Scientist: How does a binder grip a helical surface where exposed aromatic rings sit among charged side chains? It has to cover the greasy parts without stranding a charge away from water. That is the problem posed by this hemerythrin-like domain-containing protein from a Bacteroidales bacterium.

The target sequence is: MPENYRHTNISIIDESHDKLSEIQKHVNNLKEKGAGKNDLADIFFALSYFFENHLIKEELYLKSKGYPNFDNHKISHFEFIKGIERLMDNYESNVNNTLKDLDMFIGEWLHSHSSNYNRDMVDYLNQKK

The starting binder, a nanobody, is: DVQLQESGGGSVQAGGSLTLSCTASGLDASKYGMGWYRQAPGKERELIATILATGFLIYKDSVQGRFIITRDNTGDNTKSTVTLQMNRLKPEDTAVYYCNTHNTRTKEETWGQGTRVTVSS

Structure prediction before any mutation:
Amino acid sequence: MPENYRHTNISIIDESHDKLSEIQKHVNNLKEKGAGKNDLADIFFALSYFFENHLIKEELYLKSKGYPNFDNHKISHFEFIKGIERLMDNYESNVNNTLKDLDMFIGEWLHSHSSNYNRDMVDYLNQKK
Amino acid sequence: DVQLQESGGGSVQAGGSLTLSCTASGLDASKYGMGWYRQAPGKERELIATILATGFLIYKDSVQGRFIITRDNTGDNTKSTVTLQMNRLKPEDTAVYYCNTHNTRTKEETWGQGTRVTVSS
């Protein structure tokens, strides 16, 4: 049974979720106000920064702790950036649809990532090998 | 061409505050993000704080809550000034701080010459 957003008490994990949620709130605001090509470019910049500065650091942390499901966790992060790259490929041709797809992608990725990893990862890290 | 004018910086004791300012001209400010990166000796240049063209804020985690970036554009968007208020400074904040403008769609960037900040213990 998934635990949607529960804080893990592992600050690097909780900070990553908070940062992505902040970006998603910005995406939702743009959906309501209307968006142009530059708005999407800014969101992609913020998501790329998030990947490089939160998800990669999260991977290094889990690897340093010897987390046994590290490879599956890393695959989820790779799927994140590949999904973002796919949405970037043609955003200038349909800004509104891209924004809608991006919001859906972030929400689905965050839900799946949290549901699939939070309990197992938290149990492992709290045991501290 | 984009022109950047940086000001502020200097030396302060730990716990003190400094303000950096950067004014960009020769651009349409509504299309550019602006902010600061810093580089300490022997380290790579790193993003400290930026305001994207949309107004979205990005802070490096270690400065969030201590540094405040704000932006003021002229009404015709021909000039943009960003201000970085740096509070509760630590010796680890010692670096050269570079103003940066960037258009994330076109990848066009302009860098300032850098402003030295020294925080002594």

Colleague: All structures here are computed rather than measured, as is every judgment that binding rises, falls or holds. Numbering runs sequentially along each chain, not by an antibody scheme. Each trial is compared with the incumbent, the best design so far.

Scientist: Take the binder's Ile58 to Arg, in CDR2. Does that variant bind more tightly than the incumbent?

Colleague: No, less tightly, by prediction. Ile58 rests against the target's Phe45, Ala46 and Tyr49, while the arginine variant finds no reliable binding position. A charged group is probably costly to bury in so nonpolar a patch.

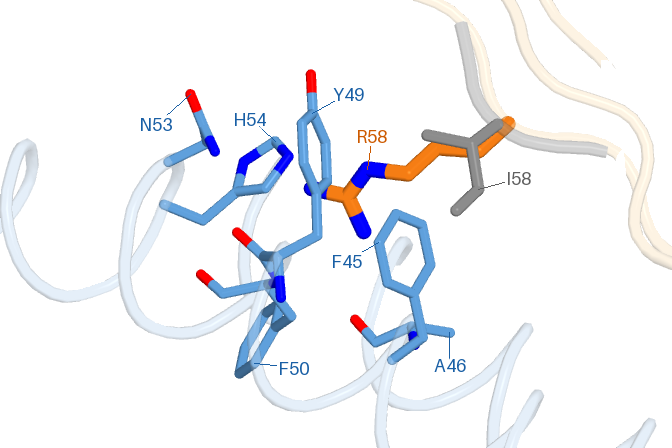
Ile58 to Arg, overlaid on the earlier pose near Phe45, Ala46 and Tyr49, with the old side chain gray, the new one orange and target residues blue. Here and below, any dashes link polar atoms that lie close in one sampled model; the text goes by what most predictions agree on, which may be fewer bonds.

Scientist: Is the Ile58 to Lys version a better binder?

Colleague: No, it is predicted to be poorer, and its placement is uncertain. Lysine offers those same target residues a hydrocarbon stem, but it is flexible and ends in a charge, which plausibly suits them less than compact isoleucine.

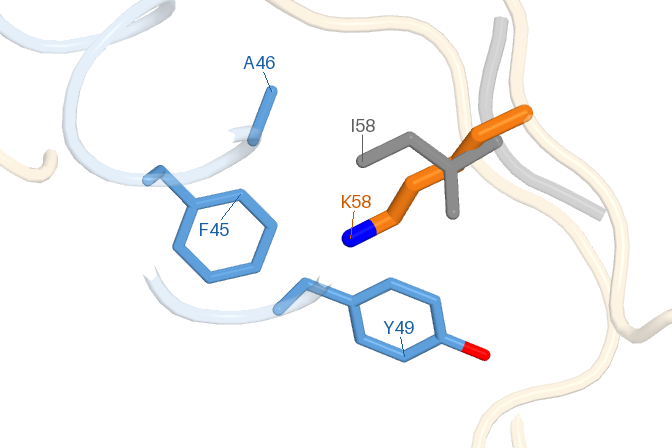
Ile58 to Lys, overlaid on the earlier pose beside the target's Phe45, Ala46 and Tyr49.

Scientist: Is Phe56 to Glu, also in CDR2, worse at binding?

Colleague: Yes, it is computed to be worse. The binder's ring lies against the target's Glu22, Ile23, His26 and Ala46. No dependable pose emerges with glutamate, but I infer that it gives up a broad packing surface and may repel Glu22.

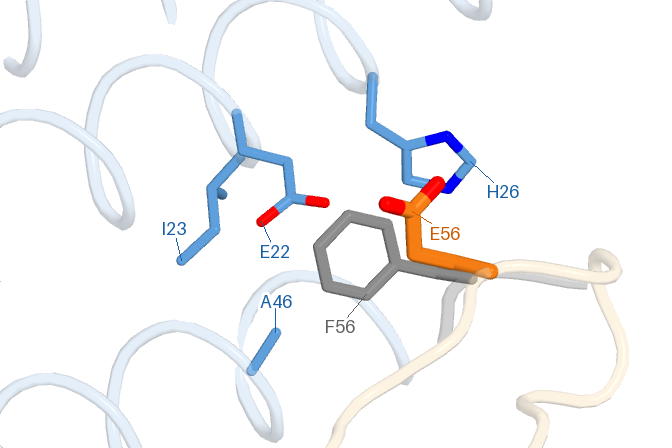
Phe56 to Glu, overlaid on the earlier pose among the target's Glu22, Ile23, His26 and Ala46.

Scientist: Should I expect Leu52 to Asn, in the same loop, to leave binding intact or change it?

Colleague: Expect a change for the worse. Leu52 presses against the target's Asp42 and Phe45, and the asparagine variant cannot be placed with confidence. An amide of similar size probably covers the aromatic ring less favorably than leucine does.

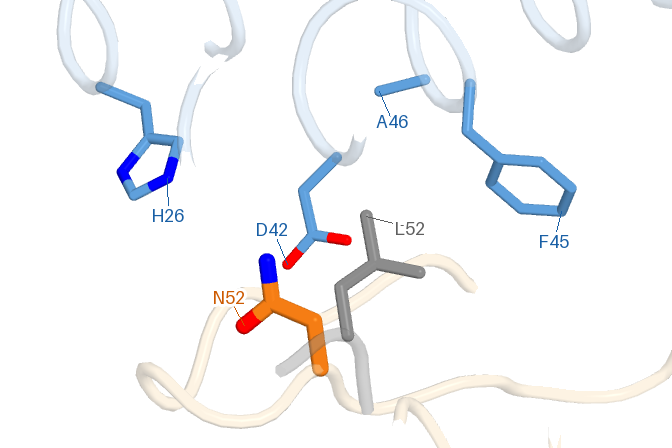
Leu52 to Asn, overlaid on the earlier pose near the target's His26, Asp42, Phe45 and Ala46.

Scientist: Gain, loss or no change from Leu52 to Ile?

Colleague: A predicted loss, again without a trustworthy pose. Isoleucine is comparably hydrophobic but branches closer to the backbone, so the fit against Asp42 and Phe45 seems to depend on shape too.

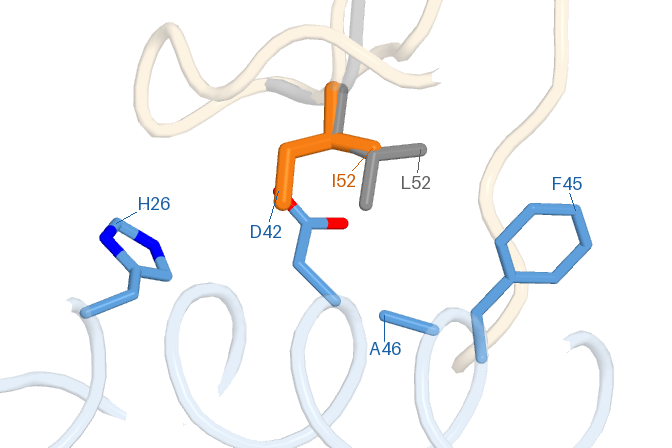
Leu52 to Ile, overlaid on the earlier pose near the target's His26, Asp42, Phe45 and Ala46.

Scientist: Does Leu52 to Pro bind more tightly?

Colleague: No, modelled binding is weaker, and the pose is unresolved. Proline lacks leucine's reach and constrains the backbone. That could disturb the binder's neighboring Ala53 and Thr54, whose backbones hydrogen-bond to the target's Asp42.

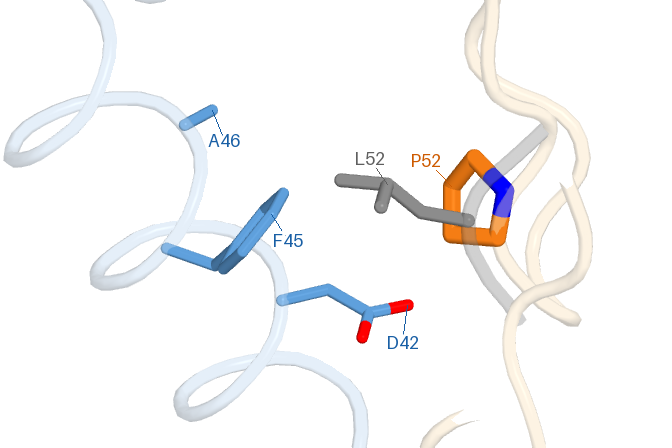
Leu52 to Pro, overlaid on the earlier pose beside the target's Asp42, Phe45 and Ala46.

Scientist: In CDR3, does Thr104 to Ile make a better binder?

Colleague: No, a poorer one in the prediction. Thr104 touches the target's Ala41 and Phe45 and hydrogen-bonds to Asp42. The variant has no convincing pose, but isoleucine lacks a hydroxyl and is bulkier, so it likely crowds the aspartate while depriving it of a partner.

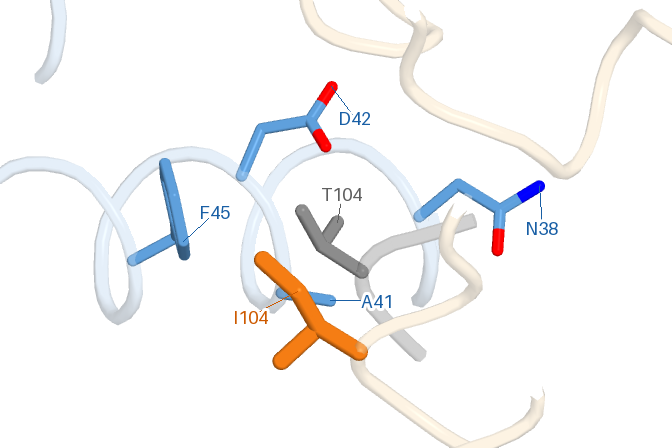
Thr104 to Ile, with the target's Asn38, Ala41, Asp42 and Phe45.

Scientist: Next door, is Arg105 to Lys worse at binding?

Colleague: Yes, it is predicted to be worse. Arg105 lies along the target's Lys37, hydrogen-bonds to Asn38 and forms a salt bridge with Glu92. The lysine variant's position is uncertain, so its contacts are unknown. Keeping the positive charge is apparently not enough.

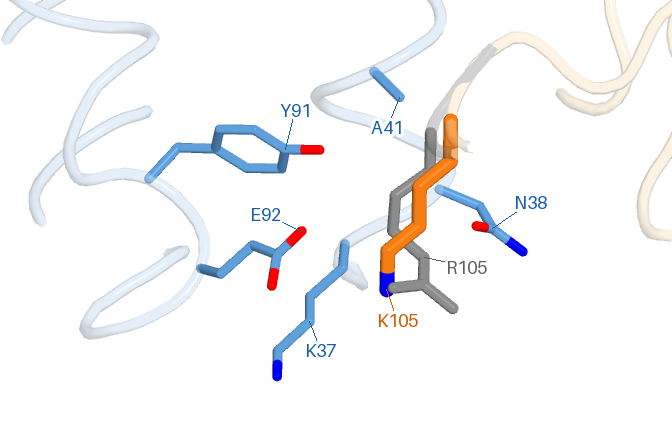
Arg105 to Lys, with the target's Lys37, Asn38, Ala41, Tyr91 and Glu92.

Scientist: Would His102 to Leu, also in CDR3, preserve binding or change it?

Colleague: It changes predicted binding greatly, for the better. Histidine only grazes the target's Phe45, whereas leucine packs against it, and the binder's Thr104 gains packing on Asp42. A nonpolar side chain seems to cover the ring more completely. This variant becomes the incumbent.

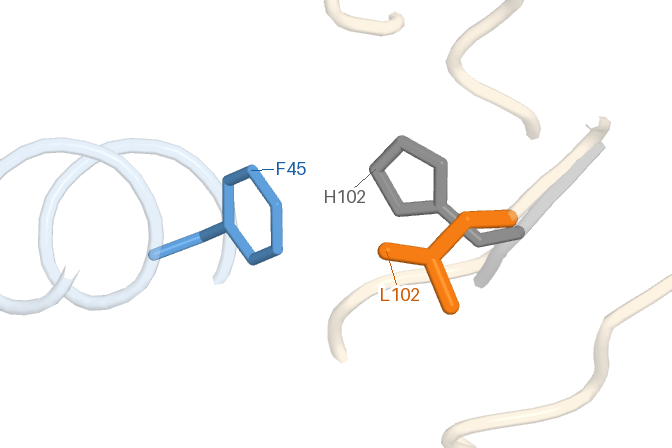
His102 to Leu, beside the target's Phe45.

Scientist: With Leu102 in place, is Ile58 to Phe a gain, a loss or no change?

Colleague: A large computed loss. Isoleucine's fit against the target's Phe45, Ala46 and Tyr49 gives way to no credible pose. Phenylalanine is uncharged, so charge cannot be the whole story here. Like arginine and lysine, it extends farther than isoleucine, which suggests limited room.

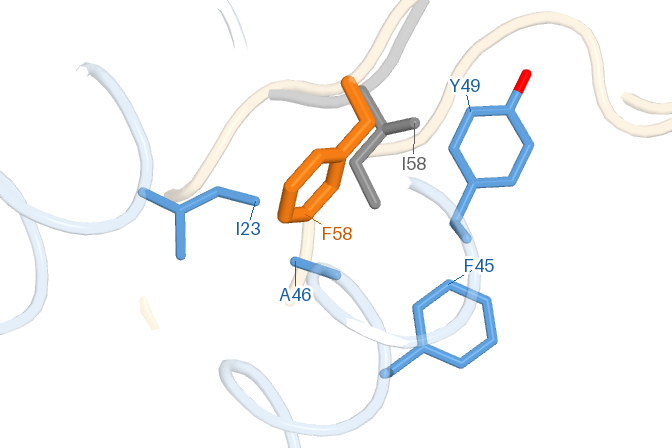
Ile58 to Phe, overlaid on the earlier pose near the target's Ile23, Phe45, Ala46 and Tyr49.

Scientist: Does Asn103 to Tyr, in CDR3, bind more tightly than the incumbent?

Colleague: No, it is predicted to bind far less tightly. Asn103 merely brushes the target's Asn38, and the tyrosine variant has no settled placement. So slight a contact does not explain the drop, though a large ring might distort the loop.

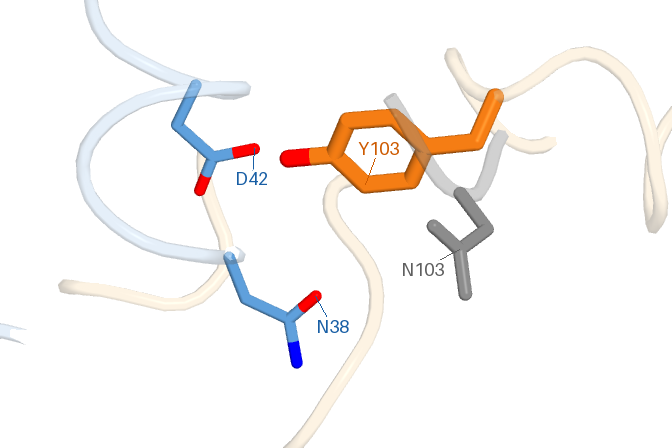
Asn103 to Tyr, overlaid on the earlier pose near the target's Asn38 and Asp42.

Scientist: Is the Arg105 to Leu version a better binder?

Colleague: Yes, it is modelled as the better binder. In the incumbent, arginine packs against the target's Lys37, Asn38 and Ala41 and hydrogen-bonds to Asn38, but no longer shows the Glu92 salt bridge. Leucine keeps the packing and gives up the hydrogen bond. Taken with the lysine result, this suggests that packing matters more than charge, and removing a positive charge near Lys37 may help. The new incumbent carries Leu102 and Leu105.

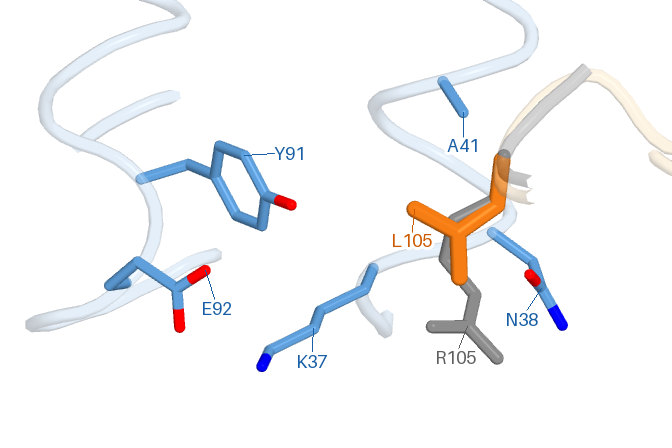
Arg105 to Leu, with the target's Lys37, Asn38, Ala41, Tyr91 and Glu92.

Scientist: Back in CDR2, is Leu52 to Arg worse at binding?

Colleague: Yes, far worse by prediction. Arginine still packs against the target's Asp42 and Phe45, and even adds a salt bridge to Asp42. But the binder's Ala53 and Thr54 lose their backbone hydrogen bonds to that aspartate, and its framework Leu47 loses contact with Phe45. The new ion pair apparently costs more than it returns. All the substitutions here point to a need for leucine's particular fit.

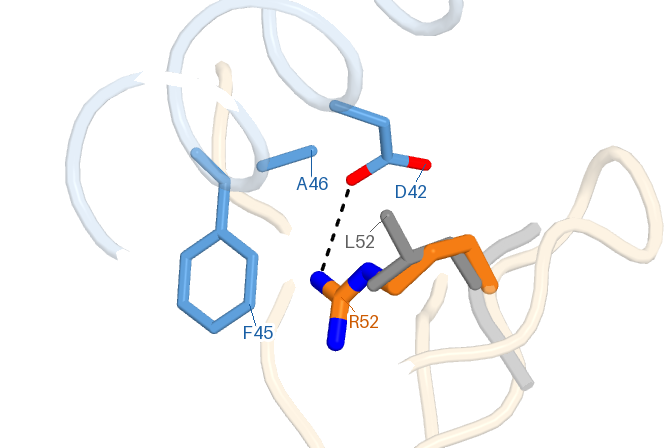
Leu52 to Arg, with the target's Asp42, Phe45 and Ala46.

Scientist: Should Tyr32 to Asp, in CDR1, leave binding intact or change it?

Colleague: It should leave predicted binding about intact. Neither side chain makes lasting contact with the target. The binder's Lys31 gains packing against the target's Asn38, without evident benefit, so the incumbent stays.

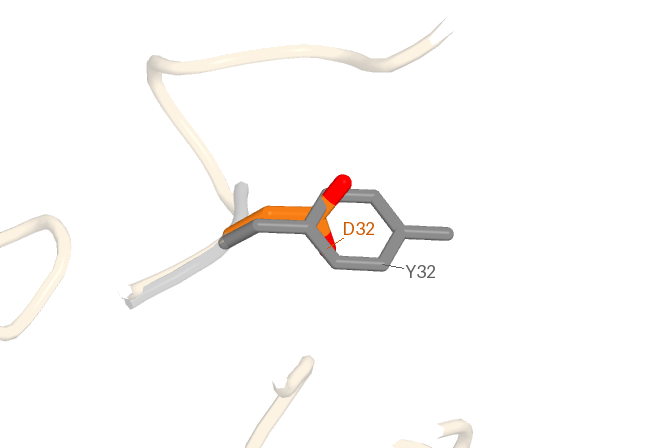
Tyr32 to Asp, with no target residue near enough to draw.

Scientist: Gain, loss or no change from Ser30 to Thr, in the same loop?

Colleague: Essentially no computed change. Neither residue consistently touches the target, so the added methyl group presumably has nothing there to engage. The substitution is not carried forward.

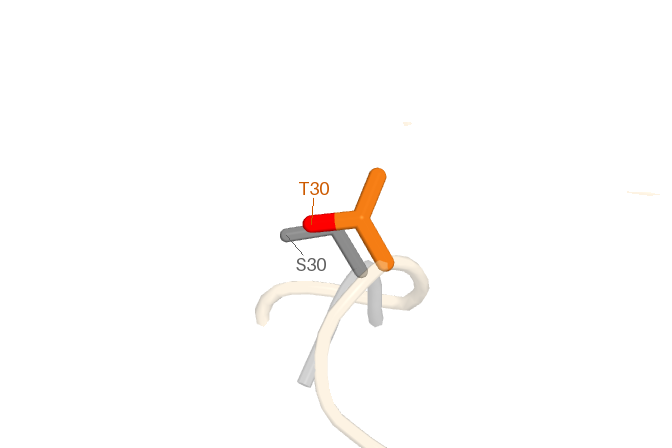
Ser30 to Thr, with no target residue near enough to draw.

Scientist: Which design is best overall?

Colleague: The one combining His102 to Leu with Arg105 to Leu. It is predicted to bind far better than the start, though its modelled interface is only moderately certain.

Its sequence is: DVQLQESGGGSVQAGGSLTLSCTASGLDASKYGMGWYRQAPGKERELIATILATGFLIYKDSVQGRFIITRDNTGDNTKSTVTLQMNRLKPEDTAVYYCNTLNTLTKEETWGQGTRVTVSS

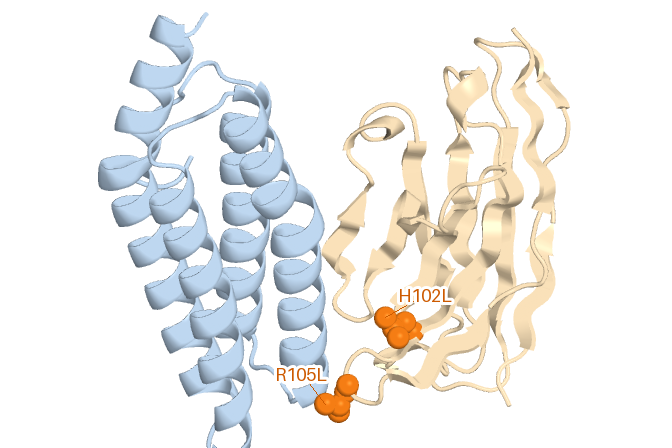
The whole final complex, with the target pale blue, the binder pale orange and the side chains that differ from the start as orange spheres.

Scientist: What does this target want from a binder?

Colleague: The predictions favor close-fitting nonpolar cover around the target's Phe45, supplied by the binder's Leu47, Leu52, Ile58 and Leu102. They also favor Phe56 against Ile23 and His26, and Leu105 against Lys37, Asn38 and Ala41. The target's Asp42 appears best served by neutral hydrogen-bond donors: the hydroxyls of the binder's Thr54 and Thr104, and the backbone of Ala53 and Thr54.

On the binder, the predictions argue against charge at 52, 56 or 58, reshaping Leu52, bulky rings at 58 or 103, replacing Thr104 with a purely nonpolar residue, and lysine at 105. Positions 30 and 32 tolerate the changes tried but offer no gain. Above all, they disfavor adding a salt bridge at the expense of the backbone hydrogen bonds to the target's Asp42 and the packing around its Phe45.